# Nanobody substitutions against the bacterial chemotaxis protein CheW

Target, CheW: MGMKDIIMFEIDEERYGFPIDFVREVVEVPKIMPVPETPDFLLGIINLRGEILAVIDTKMRLGLSKTQVDDMSKLIIVESDEHKAGFLVRKLPSVIHIDEEKIVDENFSLSPKVDAKYIAGVVEEEFLVILRPEKLLSVNVD

Starting nanobody, numbered sequentially along its chain: EVQLVESGGGVVQPGGSLRLSCVASRIILGQTVIAWYRQTPGNQRDWLATIITDWLPVYADSVKGRFTVSRDNAKNTVYLQMNSLRPEDTALYYCRDYINNYWGQGTLVTVSS

All structures here are computed, and every statement about binding is a prediction drawn from a modeled interface, not a measurement.

## Variant 1: p.Val33Phe and p.Trp55Ile

The binder's Val33 (CDR1) grazes target Ile45, while its Trp55 (CDR2) packs against target His83, Lys84, Ala85 and Leu137. What happens when the first grows and the second shrinks?

Result: The pair is predicted to impair binding severely, and no reliable pose emerges. Phenylalanine may crowd position 33, or isoleucine may fit the tryptophan's site poorly; the effects cannot be separated.

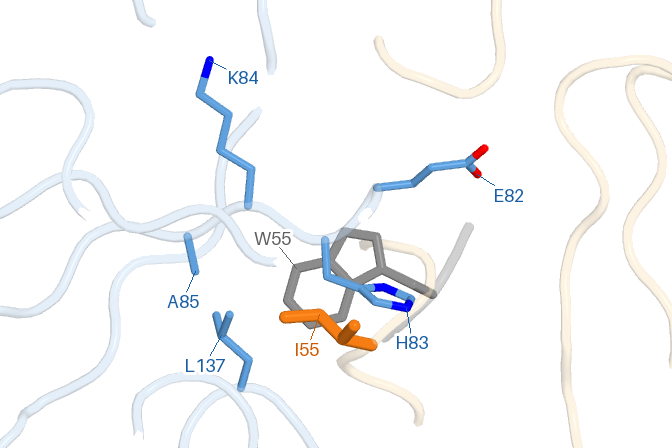
Binder p.Trp55Ile beside target His83, Lys84, Ala85 and Leu137, with the old side chain gray, the new one orange and target residues blue. These views use one predicted model apiece and draw its polar contacts as dashes; some don't hold up in repeat predictions, and the text doesn't count them.

## Variant 2: p.Gly30Ser and p.Tyr98Arg

Gly30 (CDR1) brushes target Ile52, and Tyr98 (CDR3) rests on target Val35 and Pro36. How do a hydroxyl and a positive charge fare here?

Result: Binding is predicted to weaken. Ser30 makes no lasting contact. Arg98 keeps target Pro36 and forms a salt bridge with Glu37, but loses Val35. The bridge may not repay the cost of placing a long, charged group against a largely nonpolar loop.

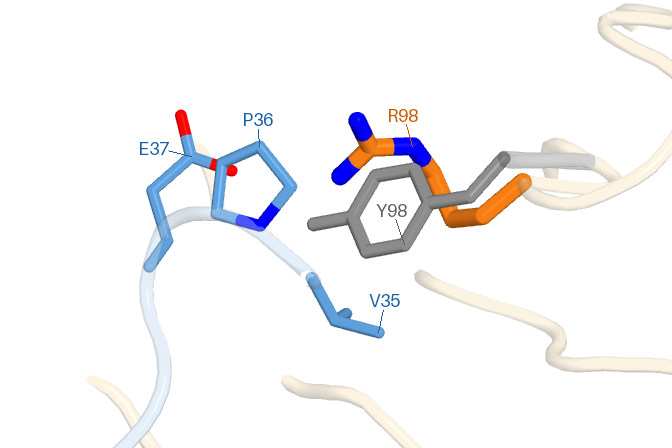
Binder p.Tyr98Arg near target Val35, Pro36 and Glu37.

## Variant 3: p.Gly30Ser and p.Ile52Tyr

The binder's own Ile52 (CDR2) lightly touches target Thr38, Leu42, Ile45 and Ala54. What if it becomes tyrosine while Gly30, beside target Ile52, becomes serine?

Result: This combination is predicted to be harmful, and its placement on CheW is uncertain. Tyrosine may be too bulky for that mostly hydrophobic patch, although the serine's share is unknown.

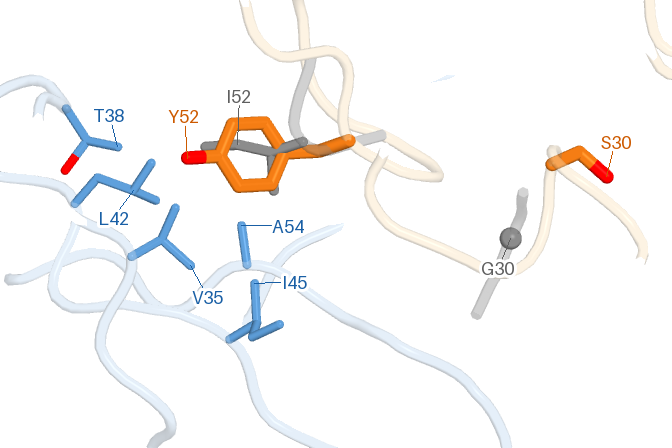
Binder p.Ile52Tyr and p.Gly30Ser, with target Val35, Thr38, Leu42, Ile45 and Ala54.

## Variant 4: p.Val33Gly and p.Tyr98His

Val33 just reaches target Ile45, and Tyr98 covers target Val35 and Pro36. What follows from removing one side chain and giving the other a smaller, more polar ring?

Result: The substitutions are predicted to weaken binding greatly, leaving no trustworthy pose. Glycine could loosen the backbone, and histidine may suit the nonpolar loop poorly.

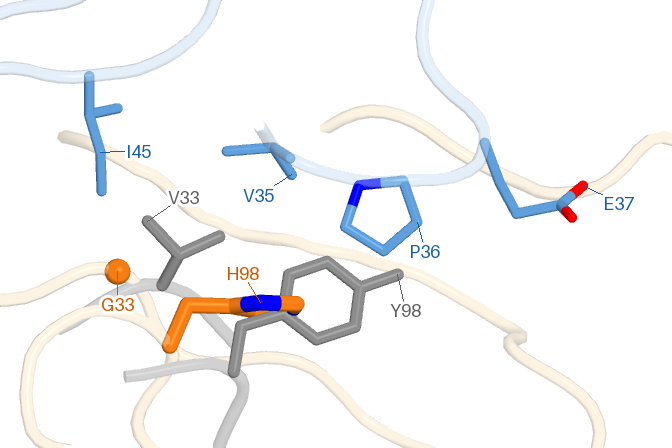
Binder p.Tyr98His and p.Val33Gly, with target Val35, Pro36, Glu37 and Ile45.

## Variant 5: p.Trp55Ser and p.Val58Met

Trp55 lies against target His83, Lys84, Ala85 and Leu137, and Val58 (CDR2) against target Pro39. What does shortening one and lengthening the other do?

Result: The exchange is predicted to be harmless but no better, so the starting design remains the running best. Ser55 keeps target His83 and hydrogen-bonds to the backbones of Leu137 and Val139. Met58 spreads over target Thr38, Pro39 and Leu42. Binder Gly30 also gains a backbone hydrogen bond to target Ile52, and binder Ile52 packs against target Ile45. These gains plausibly offset the missing ring.

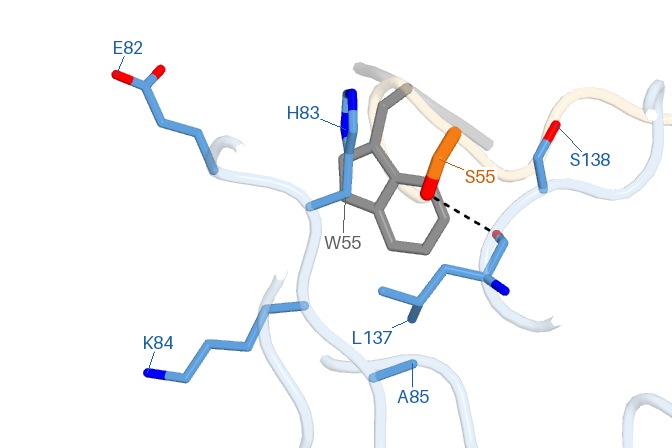
Binder p.Trp55Ser near target His83, Lys84, Ala85 and Leu137.

## Variant 6: p.Trp55Phe and p.Pro57Glu

Trp55 covers target His83 to Ala85 and Leu137, whereas Pro57 (CDR2) only skims target Val139. How do a smaller aromatic and an acid compare?

Result: Predicted binding is essentially unchanged, and neither substitution is kept. Phe55 meets target Glu82 and His83, while Glu57 hydrogen-bonds to target Asn140, including through its backbone. New polar contacts may balance the reduced packing.

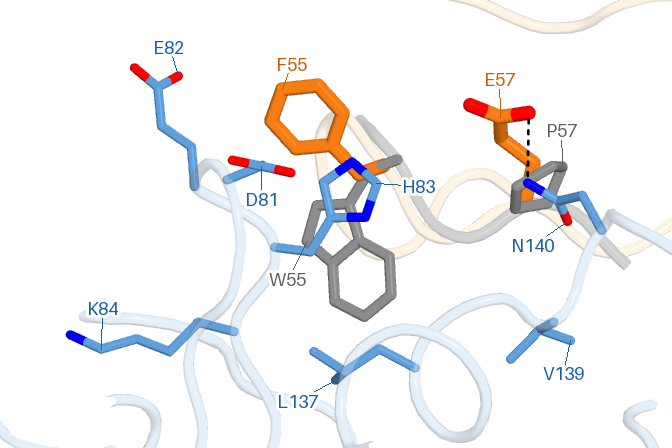
Binder p.Trp55Phe and p.Pro57Glu, with target Glu82, His83, Val139 and Asn140.

## Variant 7: p.Val58Ala and p.Tyr98Thr

Val58 sits on target Pro39, and Tyr98 on target Val35 and Pro36. What happens when both shrink?

Result: The pair is predicted to be neutral and is not carried forward. Ala58 only grazes the target and Thr98 has no steady contact. The pose shifts: binder Ile52 gains target Thr38 and binder Leu56 gains target Leu42, while Trp55 loses target Lys84. This repacking may compensate, suggesting that the tyrosine is dispensable.

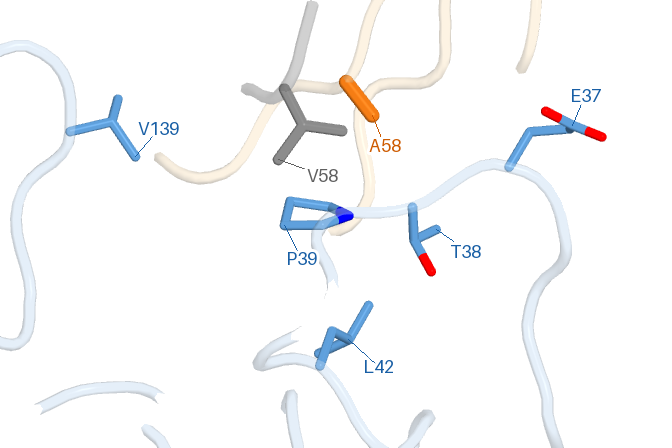
Binder p.Val58Ala near target Glu37, Thr38 and Pro39.

## Variant 8: p.Thr32Ser and p.Tyr98Arg

Thr32 (CDR1) lightly contacts target Ile52. What if it loses its methyl group while arginine replaces Tyr98 over target Val35 and Pro36?

Result: The variant is predicted to impair binding, with no dependable pose. Both arginine variants fall behind, which suggests a poor match at position 98, though neither tests it alone.

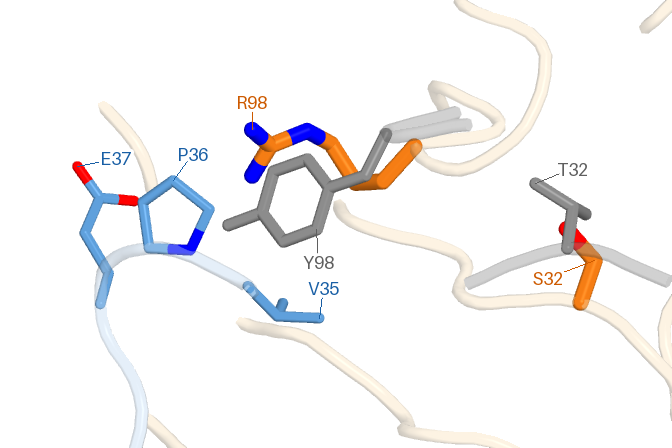
Binder p.Tyr98Arg and p.Thr32Ser, with target Val35, Pro36 and Glu37.

## Variant 9: p.Thr32Ser and p.Ile52Arg

Thr32 borders target Ile52, and binder Ile52 faces target Thr38, Leu42, Ile45 and Ala54. How does the interface respond to serine and arginine at these positions?

Result: They are predicted to be very harmful, and the binder finds no convincing position. Pushing a large, charged side chain into a hydrophobic patch is a likely cause, but the serine may contribute.

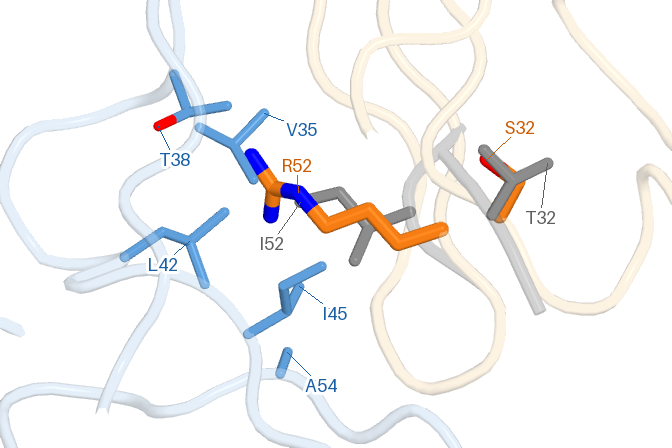
Binder p.Ile52Arg and p.Thr32Ser laid onto the earlier design's pose, with target Val35, Thr38, Leu42, Ile45 and Ala54.

## Variant 10: p.Val58Phe and p.Asn101Gly

Val58 packs against target Pro39, and Asn101 (CDR3) has no steady target contact. What do a ring at one and glycine at the other bring?

Result: The pair is predicted to improve binding and becomes the running best. Phe58 spans target Thr38, Pro39, Leu42 and Val139, and binder Ile52 now packs against target Val35 and Ile45. The ring probably helps by covering more nonpolar surface. Gly101 makes no lasting contact, but an indirect contribution remains possible.

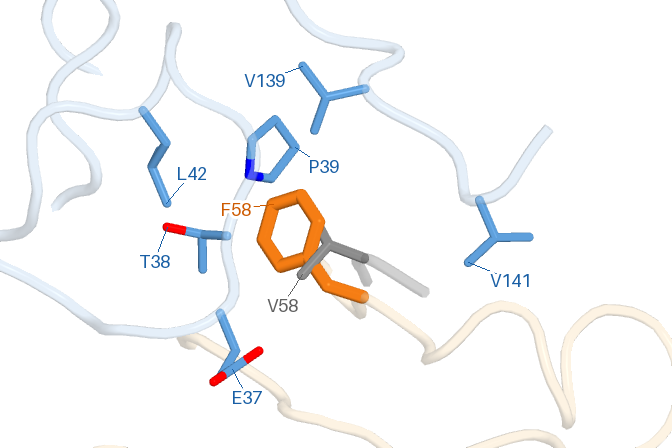
Binder p.Val58Phe among target Thr38, Pro39, Leu42 and Val139.

## Variant 11: p.Pro57Ile

In the new running best, Pro57 has no consistent contact with CheW. What does isoleucine alone do here?

Result: It is predicted to strengthen binding and is carried forward. The backbones of Ile57 and Trp55 both hydrogen-bond to target Asn140. Tyr98 adds target Met33, while binder Ile52 loses target Val35. Proline lacks an amide hydrogen and restricts the chain, so replacing it probably frees the backbone to bond, as Glu57 also suggests.

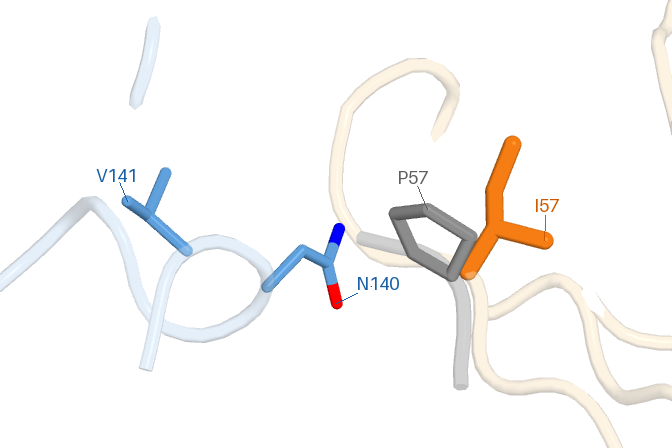
Binder p.Pro57Ile beside target Asn140 and Val141.

## Variant 12: p.Thr53Val and p.Tyr98Ser

Thr53 (CDR2) grazes target Ile52. Tyr98 now packs against target Met33, Val35 and Pro36 and hydrogen-bonds to the backbone of Pro34. What happens with valine and serine in their places?

Result: Together they are predicted to be helpful, and both join the running best. Val53 still only grazes target Ile52, and Ser98 just brushes target Pro36. However, binder Val33 now packs against target Val35 and Ile45, and binder Ile52 regains target Val35. Removing the ring may let these neighbors settle closer, though the substitutions are not tested separately.

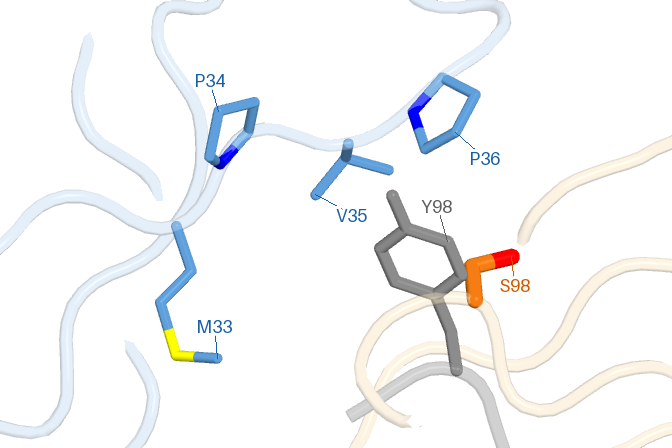
Binder p.Tyr98Ser near target Met33, Pro34, Val35 and Pro36.

## Variant 13: p.Gln31Leu and p.Ile99Val

Gln31 (CDR1) skims target Gly50 and Ile52, and Ile99 (CDR3) packs against target Met33 and Ile45. How do leucine and the shorter valine fare?

Result: Binding is predicted to weaken sharply. Leu31 only grazes target Ile52, and Val99 keeps target Met33 but loses Ile45. Val53 gains packing with target Ile52, while Trp55 loses target Lys84. Shortening position 99 may leave a hydrophobic gap, but these modest changes do not fully explain so large a drop.

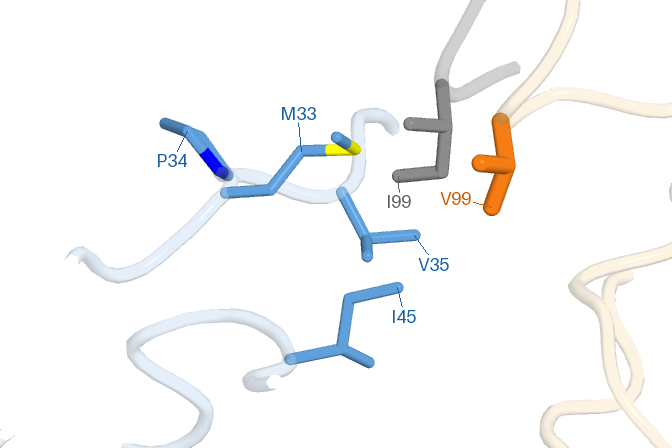
Binder p.Ile99Val near target Met33 and Ile45.

## Variant 14: p.Ile52Phe

Binder Ile52 now packs against target Val35 and Leu42. What does phenylalanine alone do at this site?

Result: It is predicted to impair binding severely, and no credible pose remains. Since phenylalanine is also hydrophobic, size or shape is the likely problem. That reading fits the tyrosine and arginine variants too.

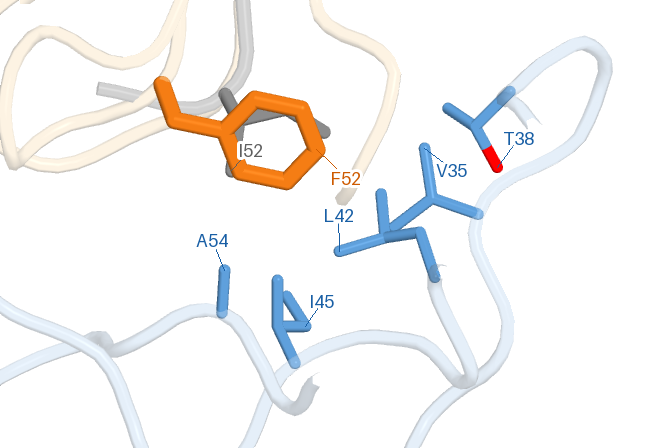
Binder p.Ile52Phe among target Val35, Thr38, Leu42, Ile45 and Ala54.

## Variant 15: p.Gly30Ser and p.Val33Ala

Gly30 brushes target Ile52, and Val33 packs against target Val35 and Ile45. What comes of serine and alanine here?

Result: The pair is predicted to improve binding and becomes the running best. Ser30 still only brushes target Ile52, and Ala33 keeps target Val35 but gives up Ile45. The contacts do not explain the gain. Alanine might ease crowding without becoming as flexible as glycine.

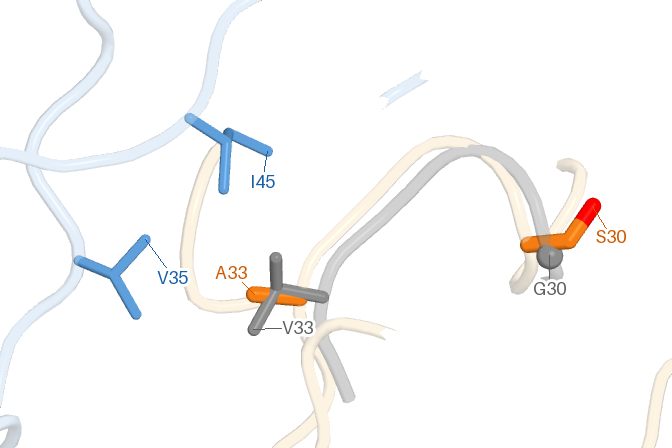
Binder p.Val33Ala and p.Gly30Ser, with target Val35 and Ile45.

## Variant 16: p.Ser30Tyr and p.Ile99Asn

Ser30 lightly touches target Ile52, and Ile99 lies against target Met33 and Ile45. What do an aromatic ring and a polar amide change?

Result: They are predicted to be harmful and are not kept. Tyr30 adds no firm contact. Asn99 retains target Ile45 and hydrogen-bonds to the backbone of Pro34, but loses Met33. As with valine, reduced hydrophobic coverage at position 99 may be responsible.

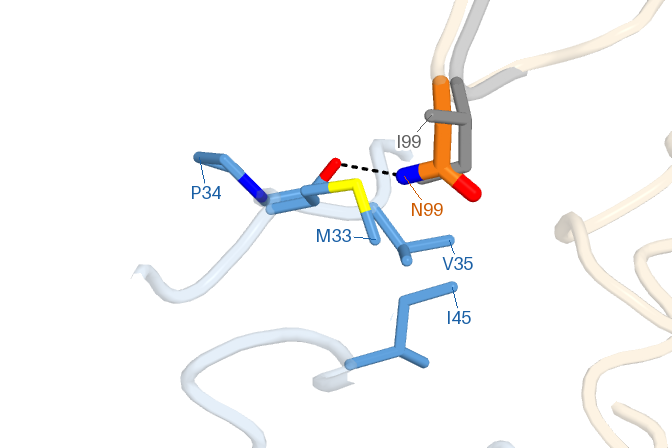
Binder p.Ile99Asn near target Met33, Pro34 and Ile45.

## The resulting design

The overall best is variant 15, which carries p.Gly30Ser, p.Val33Ala, p.Thr53Val, p.Pro57Ile, p.Val58Phe, p.Tyr98Ser and p.Asn101Gly. It is predicted to bind far more strongly than the starting nanobody, and its interface is modeled with confidence.

Final sequence: EVQLVESGGGVVQPGGSLRLSCVASRIILSQTAIAWYRQTPGNQRDWLATIIVDWLIFYADSVKGRFTVSRDNAKNTVYLQMNSLRPEDTALYYCRDSINGYWGQGTLVTVSS

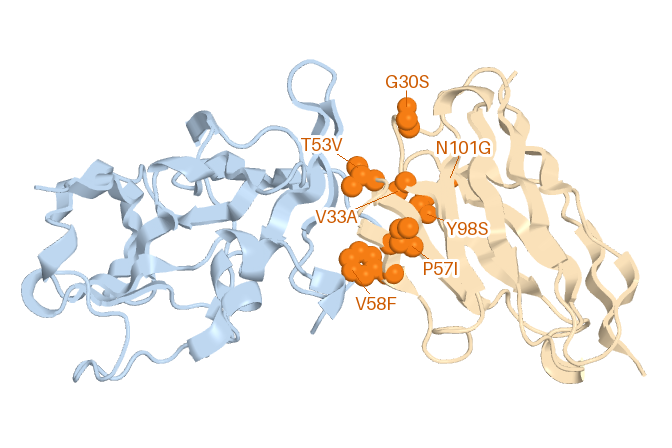
The final complex, with CheW pale blue, the binder pale orange and the side chains that differ from the start as orange spheres.

## What does CheW want from a binder?

The predictions favor closely fitted hydrophobic packing, led by CDR2. Binder Phe58 covers target Thr38, Pro39, Leu42 and Val139, binder Ile52 fits against target Leu42, and binder Ile99 spans target Met33 and Ile45. Trp55 covers target His83 to Ala85 and Leu137, although serine or phenylalanine is tolerated there alongside other substitutions. Binder Leu56, Gln31 and framework Trp47 add packing against target Val139, Ile52 and Glu37, respectively.

They also favor a non-proline residue at binder position 57, whose backbone can bond to target Asn140, and small side chains near target Val35 and Pro36: alanine at 33 and serine at 98.

The clearest thing to avoid is extra bulk at binder position 52. On evidence from paired substitutions only, the predictions also disfavor arginine or histidine at 98, phenylalanine or glycine at 33, serine at 32, and shorter or polar residues at 99. An added salt bridge or hydrogen bond does not by itself ensure better predicted binding.